Interviewer: The starting design is a 64-residue minibinder: SLENILKRLREKRKENYSDLLEFLEEDDKTGEYGLSDEEKKEFIEEYKEYFDQIEEKLEKIIEN

Its target is a bacterial WHG domain-containing protein: MASASGLSTMVVYSHFGGIPELIRAVVDHGFAELDRAFARVPVTEDPVADLCAQSLTCRRVACENPHLYDLMFGLSTRATYRPISDSAARLSGRSPAFRGAYAHVAEACARLVNSGRVRPEDPEVVAAQLWSFVHGYISLELADHFVDFDDSVTQVLLPMGVNLVVGMGDELDRARASHEAGARLYDSIWPS

This is the structural model for those sequences.
């Protein structure tokens, strides 16, 4: 069919000019929103609490606009957002909007490592691990994988954050206290 | 703004659709590809489905 003729695929593709650029603009808008939300999280003396507040903030942004989140992070909508032959910037790095949002997390991870609370690690590796687990949790929550939990934030997200930093070398009671402080910090930023 | 992006998408949709119709009309005249009526309907349907899905997604994002 399409391969045997090749024609229908080429014809359809030729009539999508300019669309990947528009989709990229929507994604960049989403990362700018995330950047602004992260900017509201203060830098405190407790980087674990800061990261906890950032994790909850990211979840809030995702829950406020799940379709935008899916476009930013989802693979199931790749047909509507597949970057087509991008500049070298895509191959060598991330967009400025993405970098702006990600920098908040990377800086908090650098503070965590420099604090000595966790083992000496490359802060970029720590950030990638935290980014991976938080987005993994959010993606599953938005897909209704946790509907049987009474409160998946307190039963899954926050305990997983505690387990992760303890696995990196933090002490359990301290990690728990920092996550409680981070939740209070988050609530003070977005009271409701 | 997201509303501007949706407006530009709708404008681009109209332009690309006109180009598709011109292509199909030219093939009727030249026979270069010899497209059947069924193949033309498939192209138009695929085009419509693709843009309807994108517009619907953007509308949901904007409605928030």
């Amino acid at each position: 069919m399409a391969s045997a003729s090749g024609l229908s695929t080429m014809v359809v593709y030729s009539h999508f000019g300019g669309i990947p650029e528009l989709i990229r603009a929507v994604v960049d808008h989403g990362f700018a929103e995330l950047d602004r939300a992260f900017a509201r999280v203060p830098v405190t003396e407790d980087p674990v609490a800061d990261l906890c507040a950032q994790s909850l903030t990211c979840r809030r942004v995702a829950c406020e606009n799940p379709h935008l989140y899916d476009l930013m992070f989802g693979l199931s909508t790749r047909a509507t957002y597949r970057p087509i032959s991008d500049s070298a910037a895509r191959l060598s790095g991330r967009s400025p909007a993405f970098r702006g949002a990600y920098a908040h997390v990377a800086e908090a991870c650098a503070r965590l490592v420099n604090s000595g609370r966790v083992r000496p690690e490359d802060p970029e590796v720590v950030a990638a691990q935290l980014w991976s687990f938080v987005h993994g949790y959010i993606s599953l929550e938005l897909a209704d994988h946790f509907v049987d939990f009474d409160d998946s934030v307190t039963q899954v997200l926050l305990p997983m954050g505690v387990n992760l930093v303890v696995g990196m070398g933090d002490e359990l009671d301290r990690a728990r206290a920092s996550h409680e402080a981070g939740a209070r910090l988050y609530d003070s930023i977005w009271p409701s | 703004s997201l509303e501007n992006i949706l407006k530009r998408l709708r404008e681009k949709r109209k332009e690309n659709y006109s180009d598709l119709l011109e292509f199909l009309e030219e093939d009727d005249k030249t026979g270069e590809y010899g497209l059947s009526d069924e193949e033309k309907k498939e192209f138009i349907e695929e085009y419509k489905e693709y843009f309807d899905q994108i517009e619907e997604k953007l509308e949901k994002i904007i409605e928030n």

How does the binder sit?

Designer: It has two helices, but no reliable placement on the target. All the structures and outcomes here are computed, and none is measured.

Interviewer: The first step makes F51S, K60L and I61L in the binder's second helix. What happens?

Designer: The original residues have no contacts I can trust. The variant ranks lower and also fails to settle on the target, so contacts can't explain the result. The start remains our baseline, the design to beat.

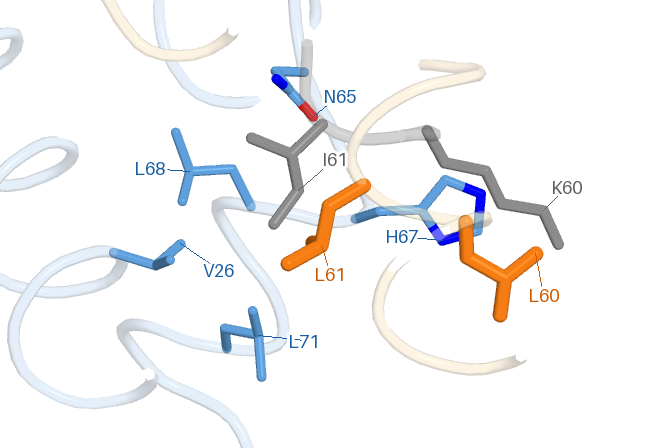
Binder mutations I61L and K60L near target V26, H67 and L68, with old side chains gray, new ones orange and target residues blue. The close-ups each come from a single predicted structure, whose polar contacts are dashed; the discussion ignores those that don't recur across predictions.

Interviewer: What about I61A, with N64D at the binder's tail?

Designer: Neither old residue has a dependable partner, and the rank hardly moves. A61 lies against target H67 and L68, and its backbone hydrogen-bonds to target N65, which D64 also touches. Those contacts bring no predicted advantage, so the baseline stays.

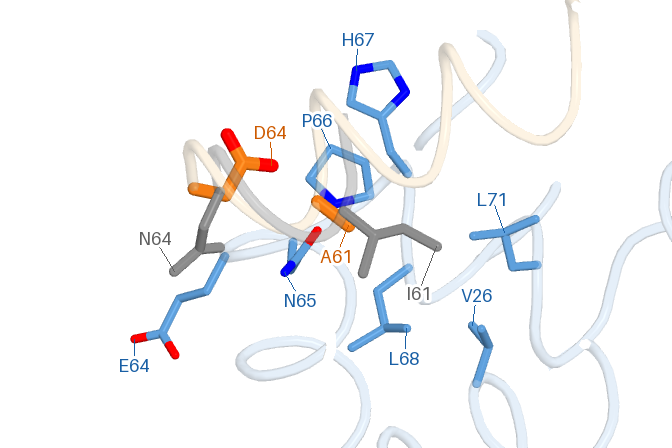
I61A and N64D beside target N65, H67 and L68.

Interviewer: And K12D in the first helix, together with F51Y?

Designer: Again, the old contacts are uncertain. This is expected to be a weaker binder and is set aside. With no clear placement, I can't say why.

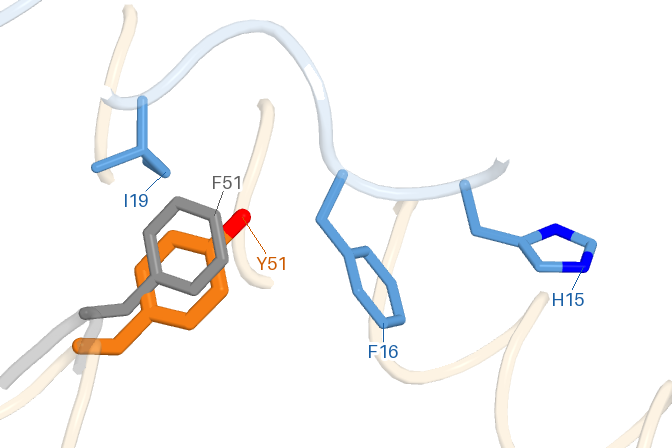
F51Y with target H15, F16 and I19.

Interviewer: What does Y50E do, in the second helix?

Designer: The tyrosine has no established partner. Replacing it is predicted to boost binding, and the binder now has a defined position, with E50 against target F16. Glutamate's carbon stem may rest on that ring while its charged tip stays in polar surroundings. Y50E enters the baseline.

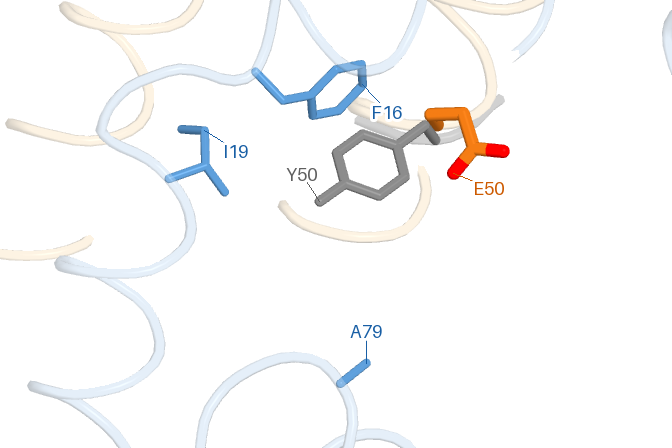
Y50E near target F16, I19 and A79.

Interviewer: Next come L9F and K12S, both in the first helix.

Designer: Binder L9 touches target I19, and K12 lies along target G17 and I19. The pair brings a large predicted loss, and the placement becomes uncertain. Serine may lack lysine's reach, or phenylalanine may crowd the site; this step can't separate them. Neither is kept.

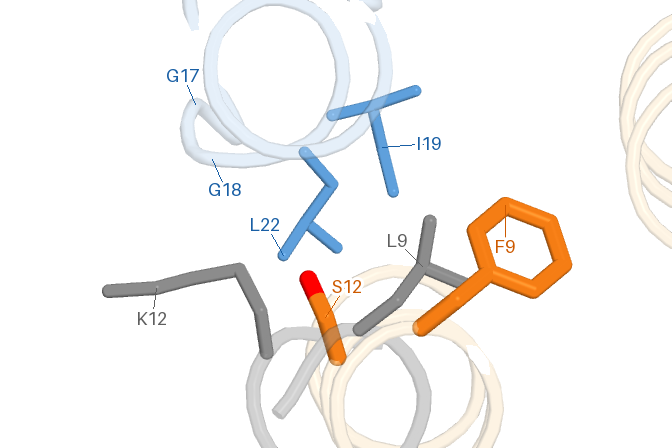
K12S and L9F beside target G17, G18, I19 and L22.

Interviewer: How do F43M and Y47L fare in the second helix?

Designer: F43 meets target S8 and V11, while Y47 rests against target H15 and F16. The variant ranks far lower and has no convincing position, so it is dropped. Removing both rings may take away too much packing surface.

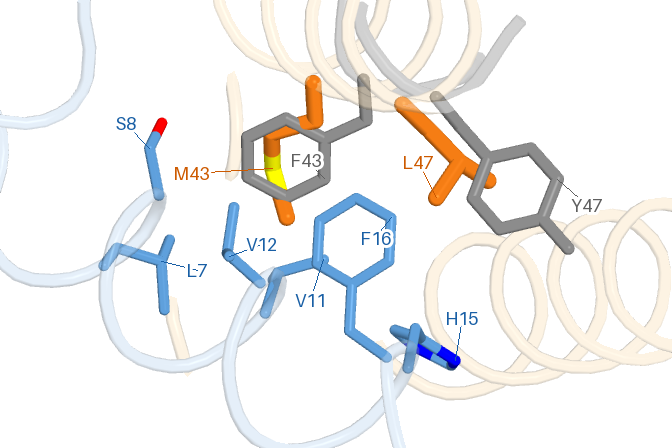
F43M and Y47L with target S8, V11, H15 and F16.

Interviewer: Suppose F43M comes with F51Y and L58F, along the same helix.

Designer: F43 touches target S8 and V11, F51 touches F16 and I19, and L58 touches V26. This combination is predicted to stabilize the complex and becomes the baseline. Each position keeps its partners, while M43 adds target V12, Y51 hydrogen-bonds to the backbone of target H15, and F58 reaches target I23.

Elsewhere, binder L9 gains target L22 and binder I61 gains V26, though binder Y47 loses H15. Fuller coverage of the nonpolar surface probably helps, but no single mutation earns the credit. Since methionine is tolerated here, Y47L looks the likelier culprit in the previous step.

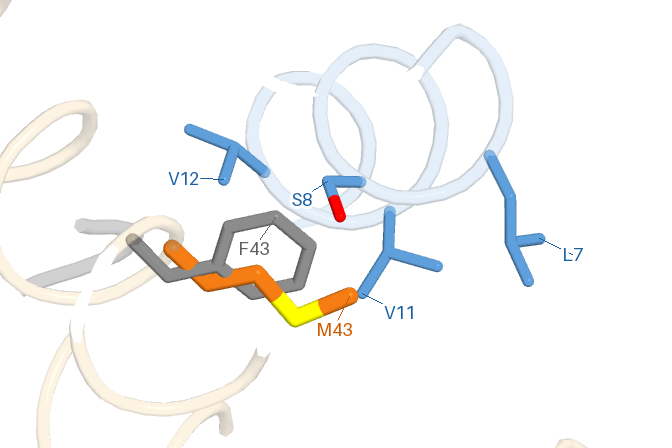
F43M among target L7, S8, V11 and V12.

Interviewer: What of N4E, R8M and K12D in the first helix?

Designer: N4 has no lasting contact, R8 leans on target L22, and K12 on target G17 and I19. Together they are predicted to diminish binding, so the baseline holds. M8 still meets L22, and D12 hydrogen-bonds to the backbone of target G18, but the binder shifts. Its N16 moves its packing and backbone-directed hydrogen bond from target H15 to F16, its D19 meets F16 too, and its L9 loses target I19. The new contacts apparently don't repay those displaced.

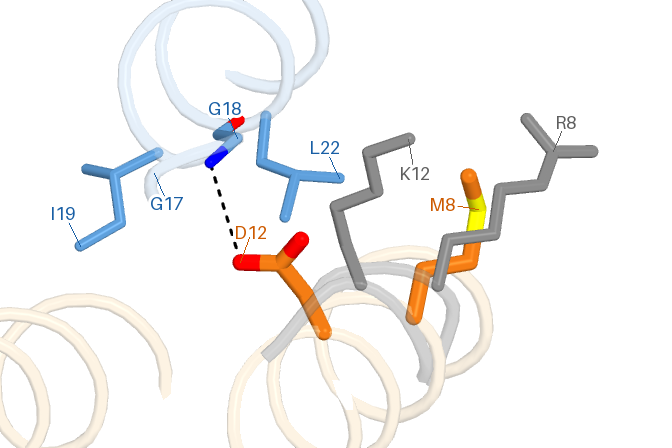
K12D and R8M near target G17, G18, I19 and L22.

Interviewer: And R8M alone?

Designer: The arginine rests against target L22, and swapping it leaves predicted binding essentially unchanged. Methionine makes the same contact, suggesting that the chain matters more than the charge. That points toward K12D or N4E for the preceding loss. R8 stays.

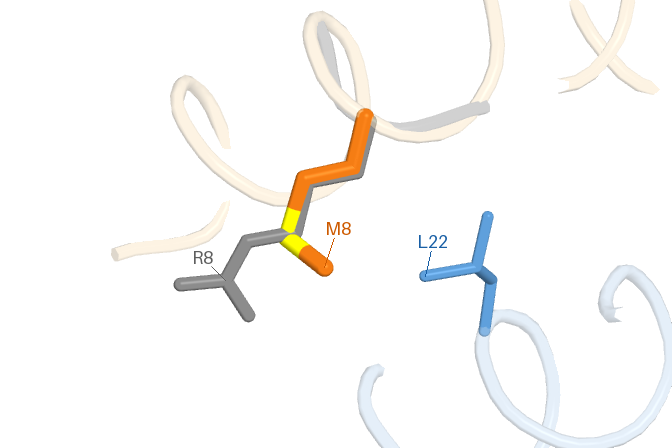
R8M beside target L22.

Interviewer: The next step pairs K12D with K57L in the second helix.

Designer: K12 lies against target G17 and I19, whereas K57 only grazes target D70 and S76. This is expected to be a much weaker binder, and it isn't kept. No reliable placement survives. Aspartate lacks lysine's long carbon chain, and leucine gives up any attraction to the acidic D70; either could matter.

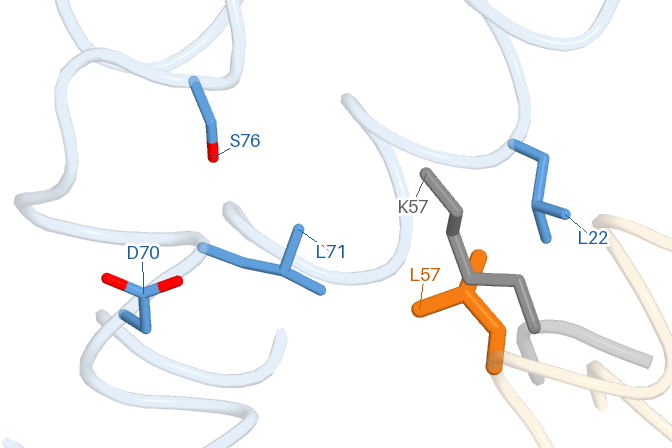
K57L with target L22, D70, L71 and S76.

Interviewer: What follows from Y51V and E59I, both in the second helix?

Designer: Y51 hydrogen-bonds to the backbone of target H15 and touches F16 and I19, while E59 has no regular partner. The result is a predicted gain, and both mutations carry forward. V51 keeps only F16, and I59 stays out of steady contact. Binder K12 trades target I19 for G18, binder I54 gains I23, and binder F58 gains L22.

A smaller residue at 51 may let its neighbors settle in, though an indirect effect of E59I is also possible. The tyrosine's hydrogen bond appears dispensable.

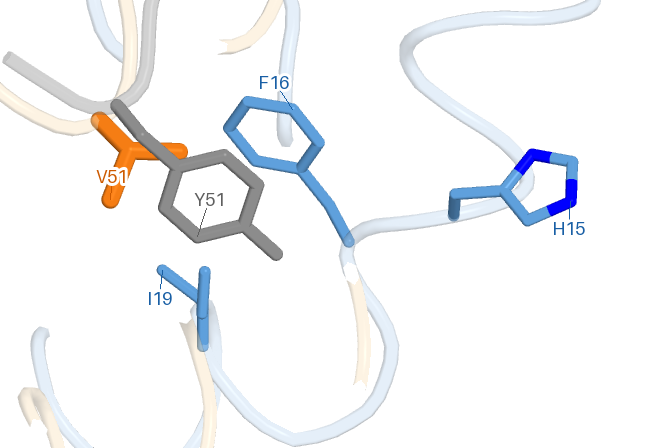
Y51V next to target H15, F16 and I19.

Interviewer: How about E63N, at the end of that helix?

Designer: E63 makes no persistent contact, and the variant ranks about level with the baseline. N63 doesn't engage the target either, which probably explains the indifference, although binder M43 picks up target L7. The mutation isn't retained.

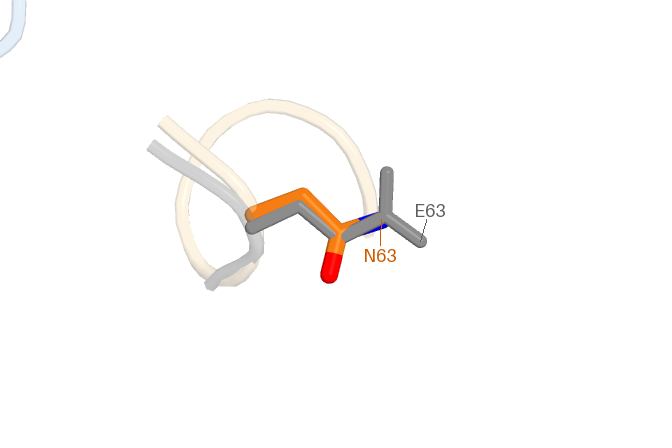
E63N, with no target residue near enough to draw.

Interviewer: Then F58I, K60T and N64R, toward the binder's tail?

Designer: F58 covers target L22, I23 and V26, and K60 touches target H67. N64 meets target N65 and hydrogen-bonds to the backbone of target E64. The set is predicted to destabilize the complex and is discarded.

I58 holds only V26, T60 keeps H67, and R64 merely brushes target E33, E64 and N65. Binder I61 loses V26, while binder Y47 regains target H15. Thinner hydrophobic packing and the missing hydrogen bond are both plausible causes.

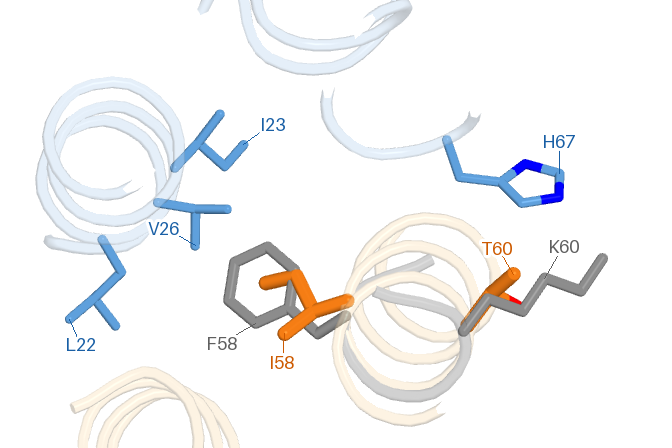
F58I and K60T near target L22, I23, V26 and H67.

Interviewer: What does L9F do by itself?

Designer: L9 sits against target I19 and L22. There is no appreciable predicted gain or loss, so leucine stays. F9 touches the same residues, though binder F58 loses L22. The site seems to accept a larger hydrophobe. That casts suspicion on K12S in the earlier pairing, although the baseline was different then.

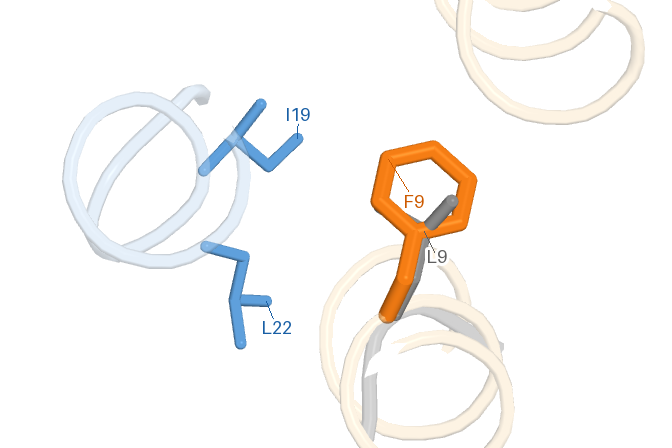
L9F beside target I19 and L22.

Interviewer: And L9E?

Designer: It replaces that same leucine against target I19 and L22, and is predicted to diminish binding sharply. The binder no longer finds a dependable position, and the mutation is dropped. With leucine and phenylalanine both accepted, the likely problem is burying a charge against nonpolar side chains.

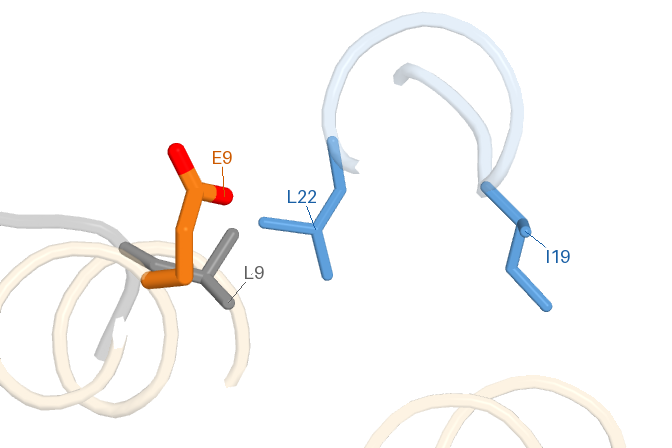
L9E beside target I19 and L22.

Interviewer: Which design comes out best overall?

Designer: The one carrying F43M, Y50E, F51V, L58F and E59I relative to the start: SLENILKRLREKRKENYSDLLEFLEEDDKTGEYGLSDEEKKEMIEEYKEEVDQIEEKFIKIIEN

It ranks far higher than the starting design, and its interface is predicted with confidence.

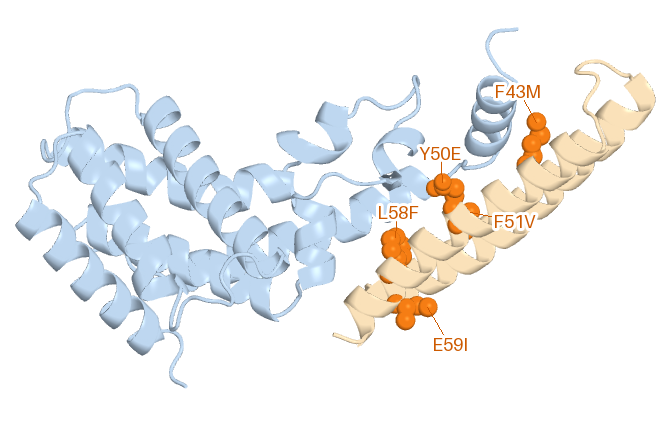
The whole final complex, with the target pale blue, the binder pale orange and side chains that differ from the start as orange spheres.

Interviewer: So what does this target want from a binder?

Designer: The predictions favor hydrophobic cover for the target helix bearing I19, L22, I23 and V26. Binder L2, I5, L9, I54, F58 and I61 supply it, with I61 also reaching target H67, L68 and L71. Position 9 takes leucine or phenylalanine, and at 58 the aromatic ring reaches furthest of the residues tried.

Around target V11, V12, H15 and F16, they favor more nonpolar and aromatic packing, from binder L20, F23, M43, Y47 and a compact V51. Glutamate at 50 is the only mutation with a predicted gain on its own; in the final model it touches target F16 and hydrogen-bonds to Y13.

Polar residues complete the interface. The binder's long K12 lies over target G17 and G18, its N16 and N64 hydrogen-bond to the target backbone, and its K57 forms a salt bridge with target D70. Binder positions 8 and 63 tolerate the swaps tried.

The clearest thing to avoid is a negative charge at binder position 9. Shortening K12, removing the ring at 47 or 58, and replacing K57 with leucine also look unfavorable, though those warnings come only from mutations made in combination.